Engineer: The target is peptidyl-tRNA hydrolase from a flowering plant, possibly just one domain of it, and the binder is a nanobody.

Target sequence: MNSFRYPSSNSKKVFVVRQDLKMGAGKIASQCAHAATGMYSELMQSNRYVLRQWELCGQAKIVVTCKNQQEMNKLKDAAESIGLPTFTVADAGRTQVSAGSKTVLAIGPGNKSAVDSVTGKQRLL

Starting nanobody: QVQLVESGGGLVQPGRSLRLSCAASGYSISDLHMAWYRQAPGKQRELVASISPSGKAYYADSVKGRFTISRDNGKNTVYLQMNSLKPEDTAVYYCNVPVDGYWGQGTQVTVSS

Folding the sequences together gives this model.
């Protein structure tokens, strides 16, 4: 039996975008990029094995929506409750949204069934 | 080989209690989040409760106040105490290691008159 595990082809990463902020496409793209790089930086510091999963997870970079901050908070809590890594982008307030707004939540990488149990009901962007 | 074995399911009347157990073998669960999911006929499998390595619990809204998840790392076992059972709780209950994707075989819980 081996206690170390490599990422499987069933790994998934999801970015959750707030609909209520009504961000334009360019802003959404930049905020998702911030979420991806922020998650990478956090995993470099805290868990290089999960980072390897992030790097090798080629399947599911899926962008979904949530309605508001309350729903985003519930999704974050649910992800953390089962041990999935999360990262939240807080906007500096320079474009389109007020300062400190939580614009994008990254969830994963993680097993597809675990990620689906948190975000499976969310609409694709 | 990693195994998760659920037990404690059965047929009970509404308002009664059941206690489910999930015994893990082949590896230690002490560092892992553990979860209970359930699947009713014709529905998607849903998260019921989870518990962190340190014992912090999470509950789906539908079971808050009625269900309690716990762990005994010395016995490599996770429990789900289900009180005030309702017909809507009828499902197969699965123990799961979410980050690794290991599942038990499930145990049937049926709540009916």
């Amino acid at each position: 039996m081996n206690s170390f595990r490599y990422p499987s082809s069933n790994s998934k990463k999801v970015f959750v975008v707030r609909q209520d902020l009504k961000m334009g496409a360019g802003k959404i793209a930049s905020q998702c990029a911030h979420a991806a790089t922020g998650m990478y930086s956090e995993l470099m510091q805290s868990n290089r094995y999960v980072l390897r999963q992030w790097e090798l997870c080629g399947q599911a970079k899926i962008v979904v929506t949530c309605k508001n901050q309350q729903e985003m908070n519930k999704l974050k809590d649910a992800a953390e409750s089962i041990g999935l890594p999360t990262f939240t982008v807080a906007d500096a307030g320079r474009t389109q949204v007020s300062a400190g707004s939580k614009t994008v939540l990254a969830i994963g990488p993680g097993n597809k069934s675990a990620v689906d149990s948190v975000t499976g009901k969310q609409r694709l962007l | 080989q990693v195994q998760l074995v659920e037990s404690g399911g059965g047929l009970v009347q509404p308002g009664r209690s059941l206690r489910l157990s999930c015994a893990a073998s082949g590896y230690s669960i002490s560092d892992l989040h553990m979860a209970w999911y359930r699947q009713a006929p014709g529905k998607q499998r849903e998260l019921v409760a989870s518990i962190s390595p340190s014992g912090k619990a999470y509950y789906a809204d539908s079971v808050k106040g009625r269900f309690t998840i716990s762990r005994d790392n010395g016995k490599n076992t996770v429990y789900l105490q289900m009180n005030s059972l309702k017909p809507e709780d009828t499902a197969v209950y699965y123990c799961n290691v979410p980050v690794d994707g290991y599942w038990g075989q499930g145990t049937q819980v049926t709540v009916s008159s």

Where does it sit, numbering each chain sequentially rather than by an antibody scheme?

Analyst: Mainly at target Ser81, Ile82 and Gly83, where a helix runs into a loop, with further contacts to target Ala78, Ser117 and Arg5. All structures and binding outcomes here are predictions, with no measurements behind them.

Engineer: The first candidate is G26R. What does it do?

Analyst: Binder Gly26, in CDR1, has no stable contact with the target. Predicted affinity is about unchanged. Arginine finds no lasting partner either, so the starting design remains the running best.

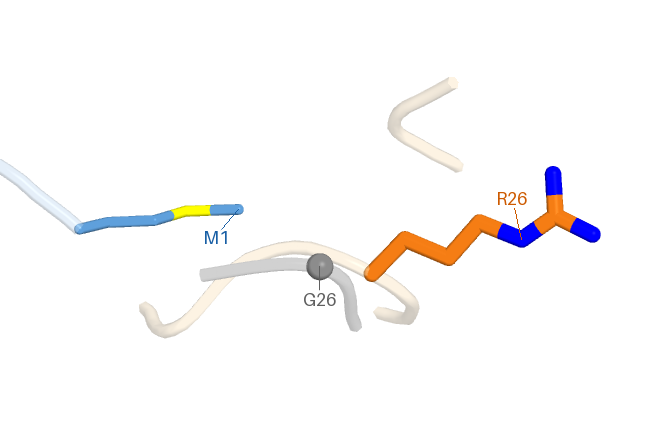
G26R near target Met1, with the old residue gray, the new one orange and target residues blue. Dashes in these pictures mark polar contacts in a single prediction; the discussion ignores those that don't recur across predictions.

Engineer: And S50D, in CDR2?

Analyst: Binder Ser50 hydrogen-bonds to target Ser81, including its backbone. Predicted affinity falls, and the candidate has no reliable placement. A charge beside the hydrophobic target Ile82 may be costly, though no contacts are available to confirm that.

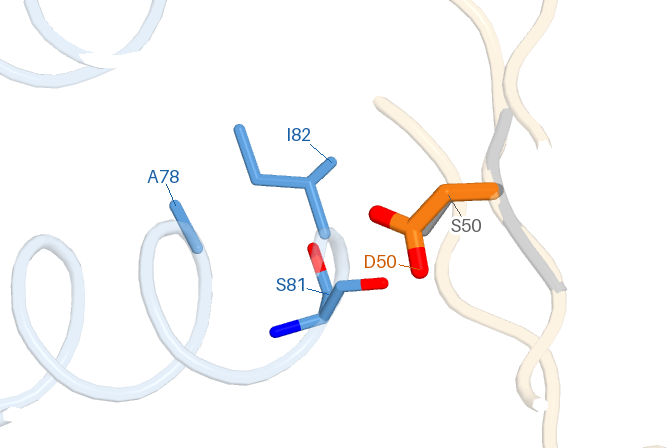
S50D laid onto the earlier pose, with target Ala78, Ser81 and Ile82.

Engineer: What about P98Y?

Analyst: Binder Pro98, in CDR3, rests against target Ile82. This candidate is a poorer predicted binder, and its position is uncertain. Tyrosine may be too bulky, or the loop may need proline's rigidity.

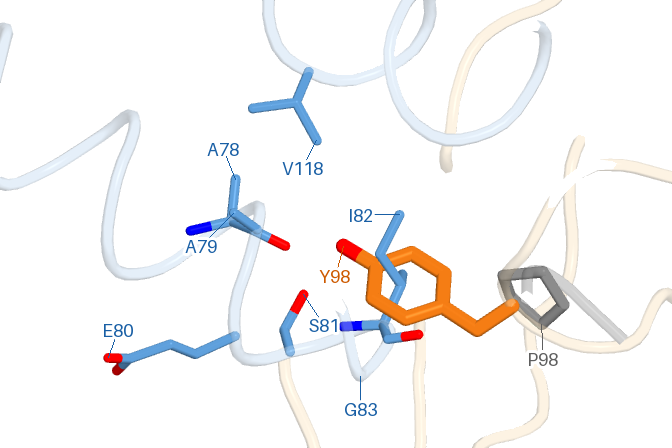
P98Y superimposed on the earlier pose, near target Ala78 through Gly83 and Val118.

Engineer: How does S50L fare?

Analyst: It removes the hydroxyl that bonds to target Ser81, and the predicted effect is roughly neutral. The nanobody adopts a different pose, with leucine against target Ile82, so hydrophobic contact may offset the lost bonds. The swap is not kept.

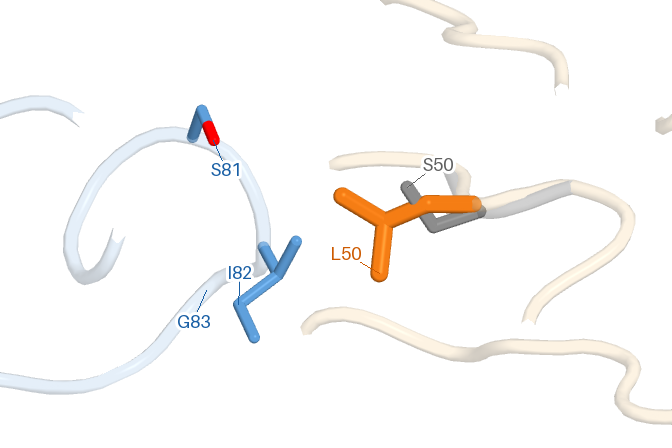
S50L with the old binder laid onto the new pose, beside target Ser81, Ile82 and Gly83.

Engineer: What does Y102F do?

Analyst: Binder Tyr102, in CDR3, makes no consistent target contact. Predicted affinity stays about level. Phenylalanine makes none either, suggesting the hydroxyl matters little here.

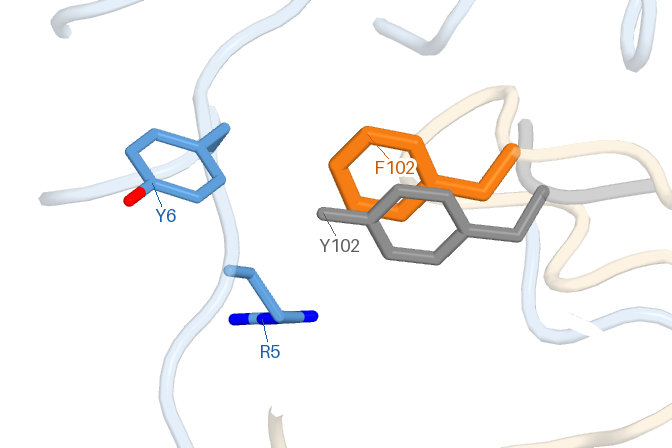
Y102F near target Arg5 and Tyr6.

Engineer: And P98F?

Analyst: This again replaces the proline lying against target Ile82, and the candidate is expected to be a weaker binder. No dependable pose emerges. Since both aromatic swaps behave alike, tyrosine's hydroxyl is probably not the cause.

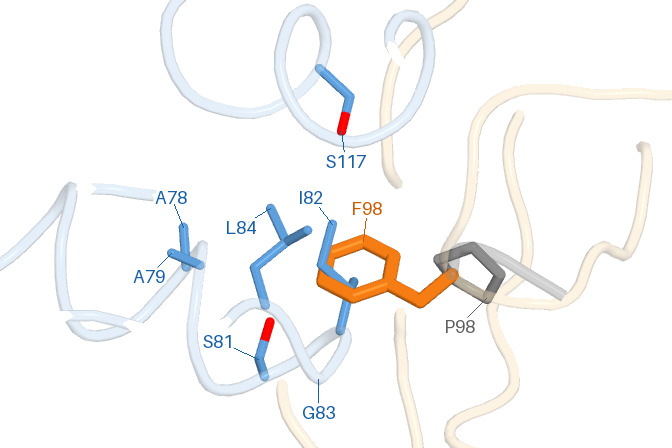
P98F laid onto the earlier pose, with target residues including Ile82, Leu84 and Ser117.

Engineer: What happens with H33F?

Analyst: Binder His33, in CDR1, lies against target Ile82 and Gly83. Predicted affinity rises sharply. Phenylalanine keeps both contacts and adds target Ser81 as the pose shifts. Binder Leu32 now reaches target Tyr49, and binder Tyr37 trades its contact and hydrogen bond with target Ser117 for contact with Ser113. Binder Ser50 meets target Ile82 and keeps only its bond to the backbone of target Ser81. A nonpolar ring likely suits the isoleucine surface better than polar histidine does. This becomes the running best.

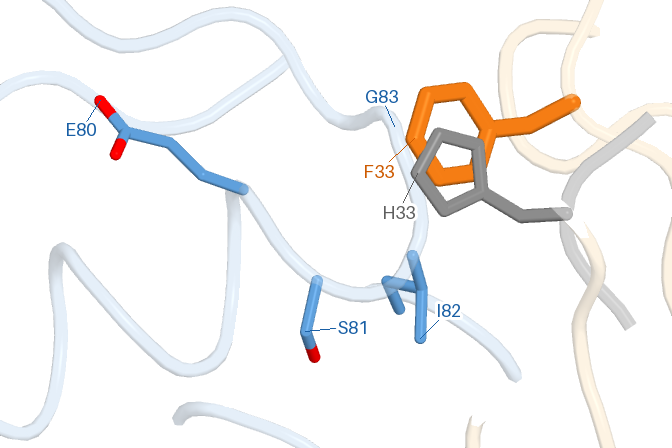
H33F beside target Glu80, Ser81, Ile82 and Gly83.

Engineer: On that background, what about L32W?

Analyst: Binder Leu32 touches target Tyr49, on another helix. The predicted effect is positive. Tryptophan spans target Tyr49 and Val50, plausibly covering more hydrophobic surface with its broad ring. Elsewhere, contacts form with target Ser3 and Phe4, while binder Val99 leaves target Tyr49 and binder Asp100 leaves target Gln53. The swap is carried forward.

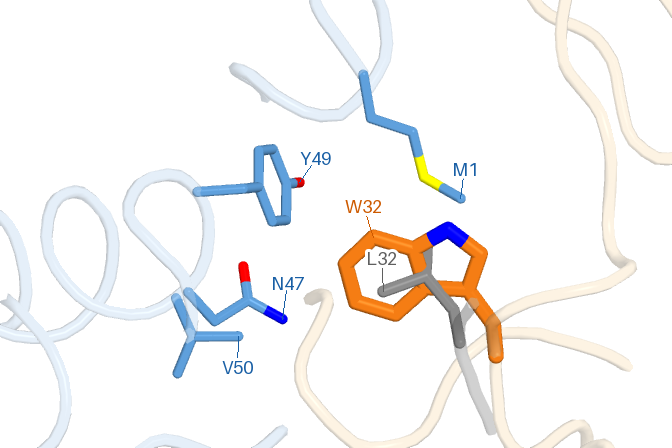
L32W with target Met1, Asn47, Tyr49 and Val50.

Engineer: And G101D?

Analyst: Binder Gly101, in CDR3, only grazes target Tyr6, Ser11 and Asn111. The candidate is a better predicted binder. Aspartate settles against target Asn111, binder Leu47 gains target Ser117, and binder Asp100 gains target Tyr49, although contacts with target Phe4 go. A polar side chain may suit the asparagine, and replacing glycine may steady the loop. The running best is now L32W/H33F/G101D.

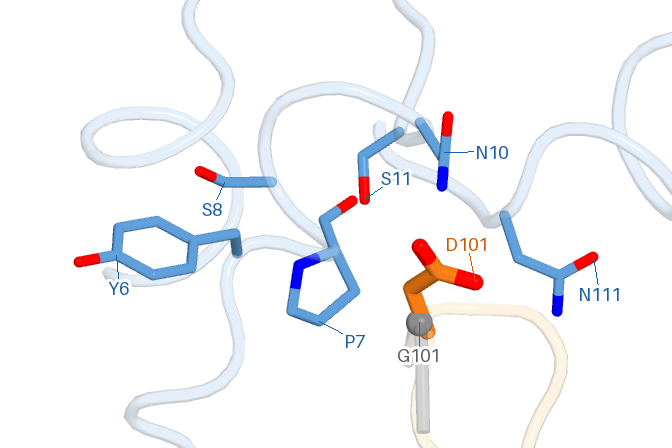
G101D among target Tyr6, Pro7, Ser8, Asn10, Ser11 and Asn111.

Engineer: How does F33L compare?

Analyst: Binder Phe33 covers target Ser81, Ile82 and Gly83. Predicted affinity falls steeply. Leucine retains the latter two but misses Ser81, as binder Tyr58 now does too. Hydrophobicity alone seems insufficient: taken with histidine, this points to a need for a ring that is both broad and nonpolar.

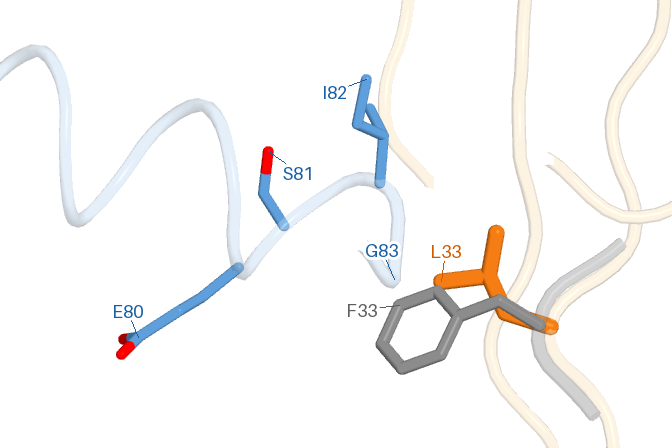
F33L beside target Glu80 through Gly83.

Engineer: What about S50T?

Analyst: In the running best, binder Ser50 bonds to the backbone of target Ser81 and touches Ile82. The predicted effect is negative. Threonine keeps the Ile82 contact but loses the bond, perhaps because its methyl group turns the hydroxyl away. Binder Asn96 also loses its hydrogen bond to target Asn111.

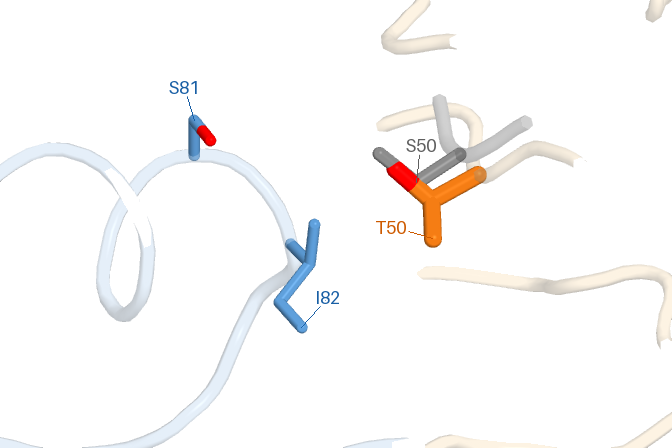
S50T next to target Ser81 and Ile82.

Engineer: And S50G?

Analyst: This removes the side chain that meets target Ser81 and Ile82. The candidate is expected to be a much weaker binder. Glycine holds no lasting contact, and the bond from binder Asn96 to target Asn111 again disappears. Losing both bond and packing probably explains why it costs more than threonine.

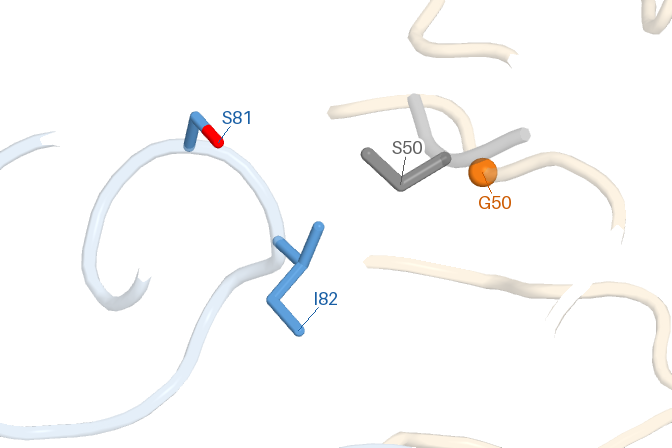
S50G with target Ser81 and Ile82.

Engineer: What does V97Q do?

Analyst: Binder Val97, in CDR3, touches target Met1. Predicted affinity falls a long way, and the complex cannot be placed with confidence. The branched, nonpolar valine may support the loop's shape, but contacts cannot settle the reason.

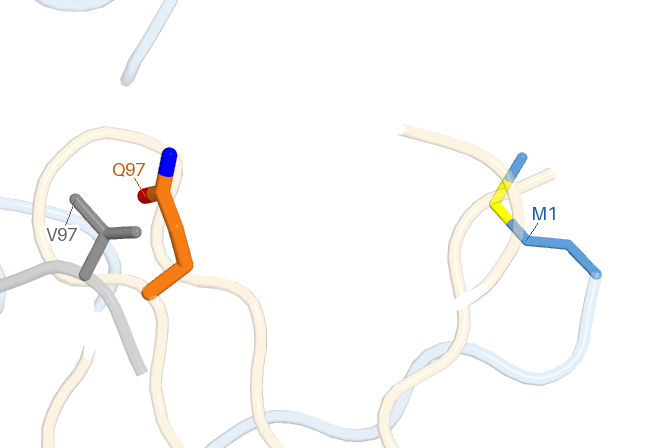
V97Q near target Met1.

Engineer: How about P98N?

Analyst: Binder Pro98 now hydrogen-bonds through its backbone to target Asn111. This is a far poorer predicted binder. Yet asparagine preserves that bonding, adds a bond to the backbone of target Ile82 and touches target Ala114. The cost may lie elsewhere, since binder Ser50 and Asn96 lose their bonds to the target. As with the aromatic swaps, proline's restraint on the loop may be what is missing.

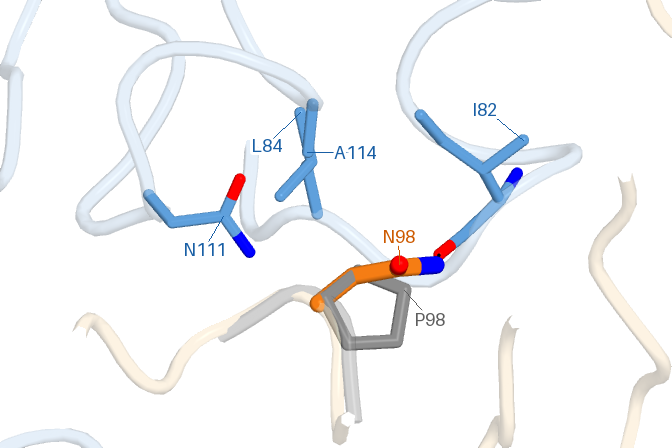
P98N with target Ile82, Leu84, Asn111 and Ala114.

Engineer: And Y102L?

Analyst: Binder Tyr102 now leans on target Arg5. Predicted affinity hardly moves. Leucine only brushes that arginine, suggesting the contact contributes little. The running best keeps tyrosine.

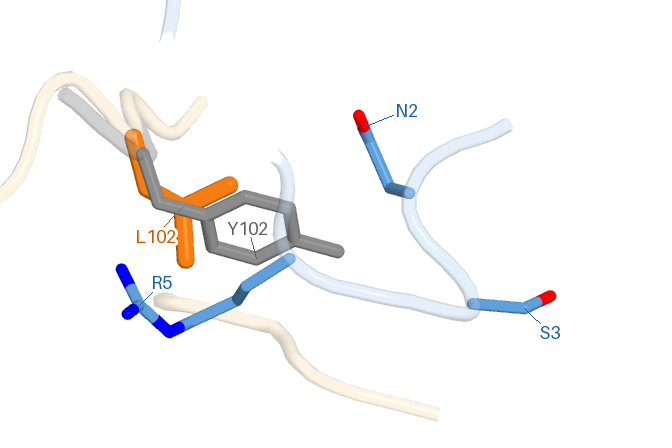
Y102L near target Asn2, Ser3 and Arg5.

Engineer: What happens with D100T?

Analyst: Binder Asp100 lies against target Tyr49 and hydrogen-bonds to it, while its backbone bonds to target Asn111. The predicted effect is strongly negative. Threonine retains only the backbone bond. Binder Tyr102 picks up a bond to target Tyr49, but apparently cannot stand in for the carboxylate, a good acceptor for a tyrosine hydroxyl. Binder Tyr37 also loses its bond to target Asn111, and binder Trp103 its contact there.

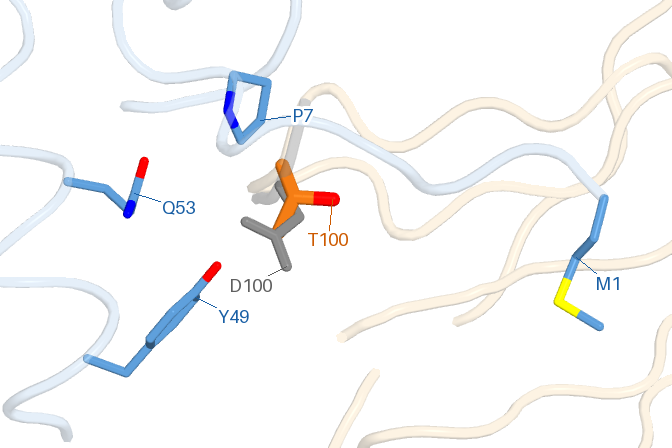
D100T with target Met1, Pro7, Tyr49 and Gln53.

Engineer: And V99Q?

Analyst: Binder Val99 nestles among target Val50, Leu84 and Pro85. Predicted affinity falls sharply. Glutamine keeps Val50 and Pro85 and bonds to the backbone of target Gly83, but loses Leu84, while binder Tyr37 and Asp100 lose bonds to target Asn111 and Tyr49, respectively. The new bond probably cannot repay placing a longer, polar side chain in a hydrophobic patch.

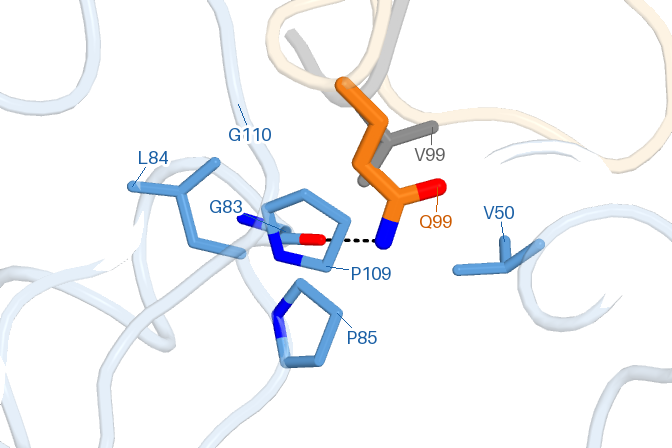
V99Q among target Val50, Gly83, Leu84, Pro85, Pro109 and Gly110.

Engineer: What about S50R?

Analyst: The serine being replaced bonds to the backbone of target Ser81 and contacts Ile82. The candidate is expected to be a far weaker binder. It has no trustworthy pose, so crowding by the long, charged arginine is only an inference.

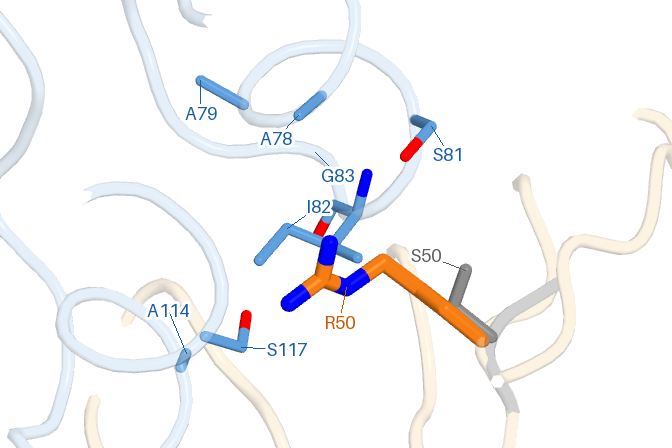
S50R laid onto the earlier pose, with target residues including Ser81, Ile82, Ala114 and Ser117.

Engineer: Which design comes out best overall?

Analyst: L32W/H33F/G101D, a far better predicted binder than the start, with a confidently modelled interface.

Its sequence: QVQLVESGGGLVQPGRSLRLSCAASGYSISDWFMAWYRQAPGKQRELVASISPSGKAYYADSVKGRFTISRDNGKNTVYLQMNSLKPEDTAVYYCNVPVDDYWGQGTQVTVSS

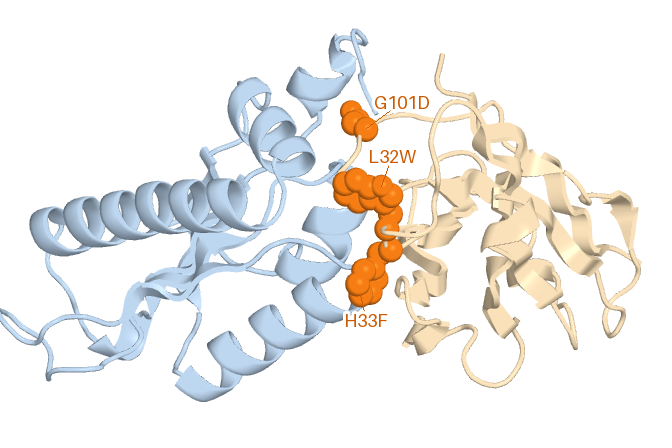
The whole final complex, target pale blue and binder pale orange, with the L32W/H33F/G101D side chains as orange spheres.

Engineer: So what does this target want from a binder?

Analyst: The predictions favor aromatic rings in CDR1: Phe33 over target Ser81, Ile82 and Gly83, and Trp32 against target Tyr49 and Val50. In CDR2, they favor the small hydroxyl of Ser50, bonded to the backbone of target Ser81. Leucine matches it only in the starting design, and in a different pose.

In CDR3, they favor Val97 by target Met1, Val99 in the target's hydrophobic patch of Val50, Leu84 and Pro85, and Asp100 bonded to target Tyr49. Target Asn111 is a polar hub, met by binder Asp101, Asn96, Tyr37 and the backbones of Pro98 and Asp100. Binder positions 26 and 102 appear indifferent to the swaps tried.

On the binder, the predictions argue against leucine at 33, a charge, glycine or threonine at 50, aromatics or asparagine at 98, glutamine at 97 or 99, and threonine at 100. They favor preserving the surrounding network over adding a hydrogen bond that disturbs it.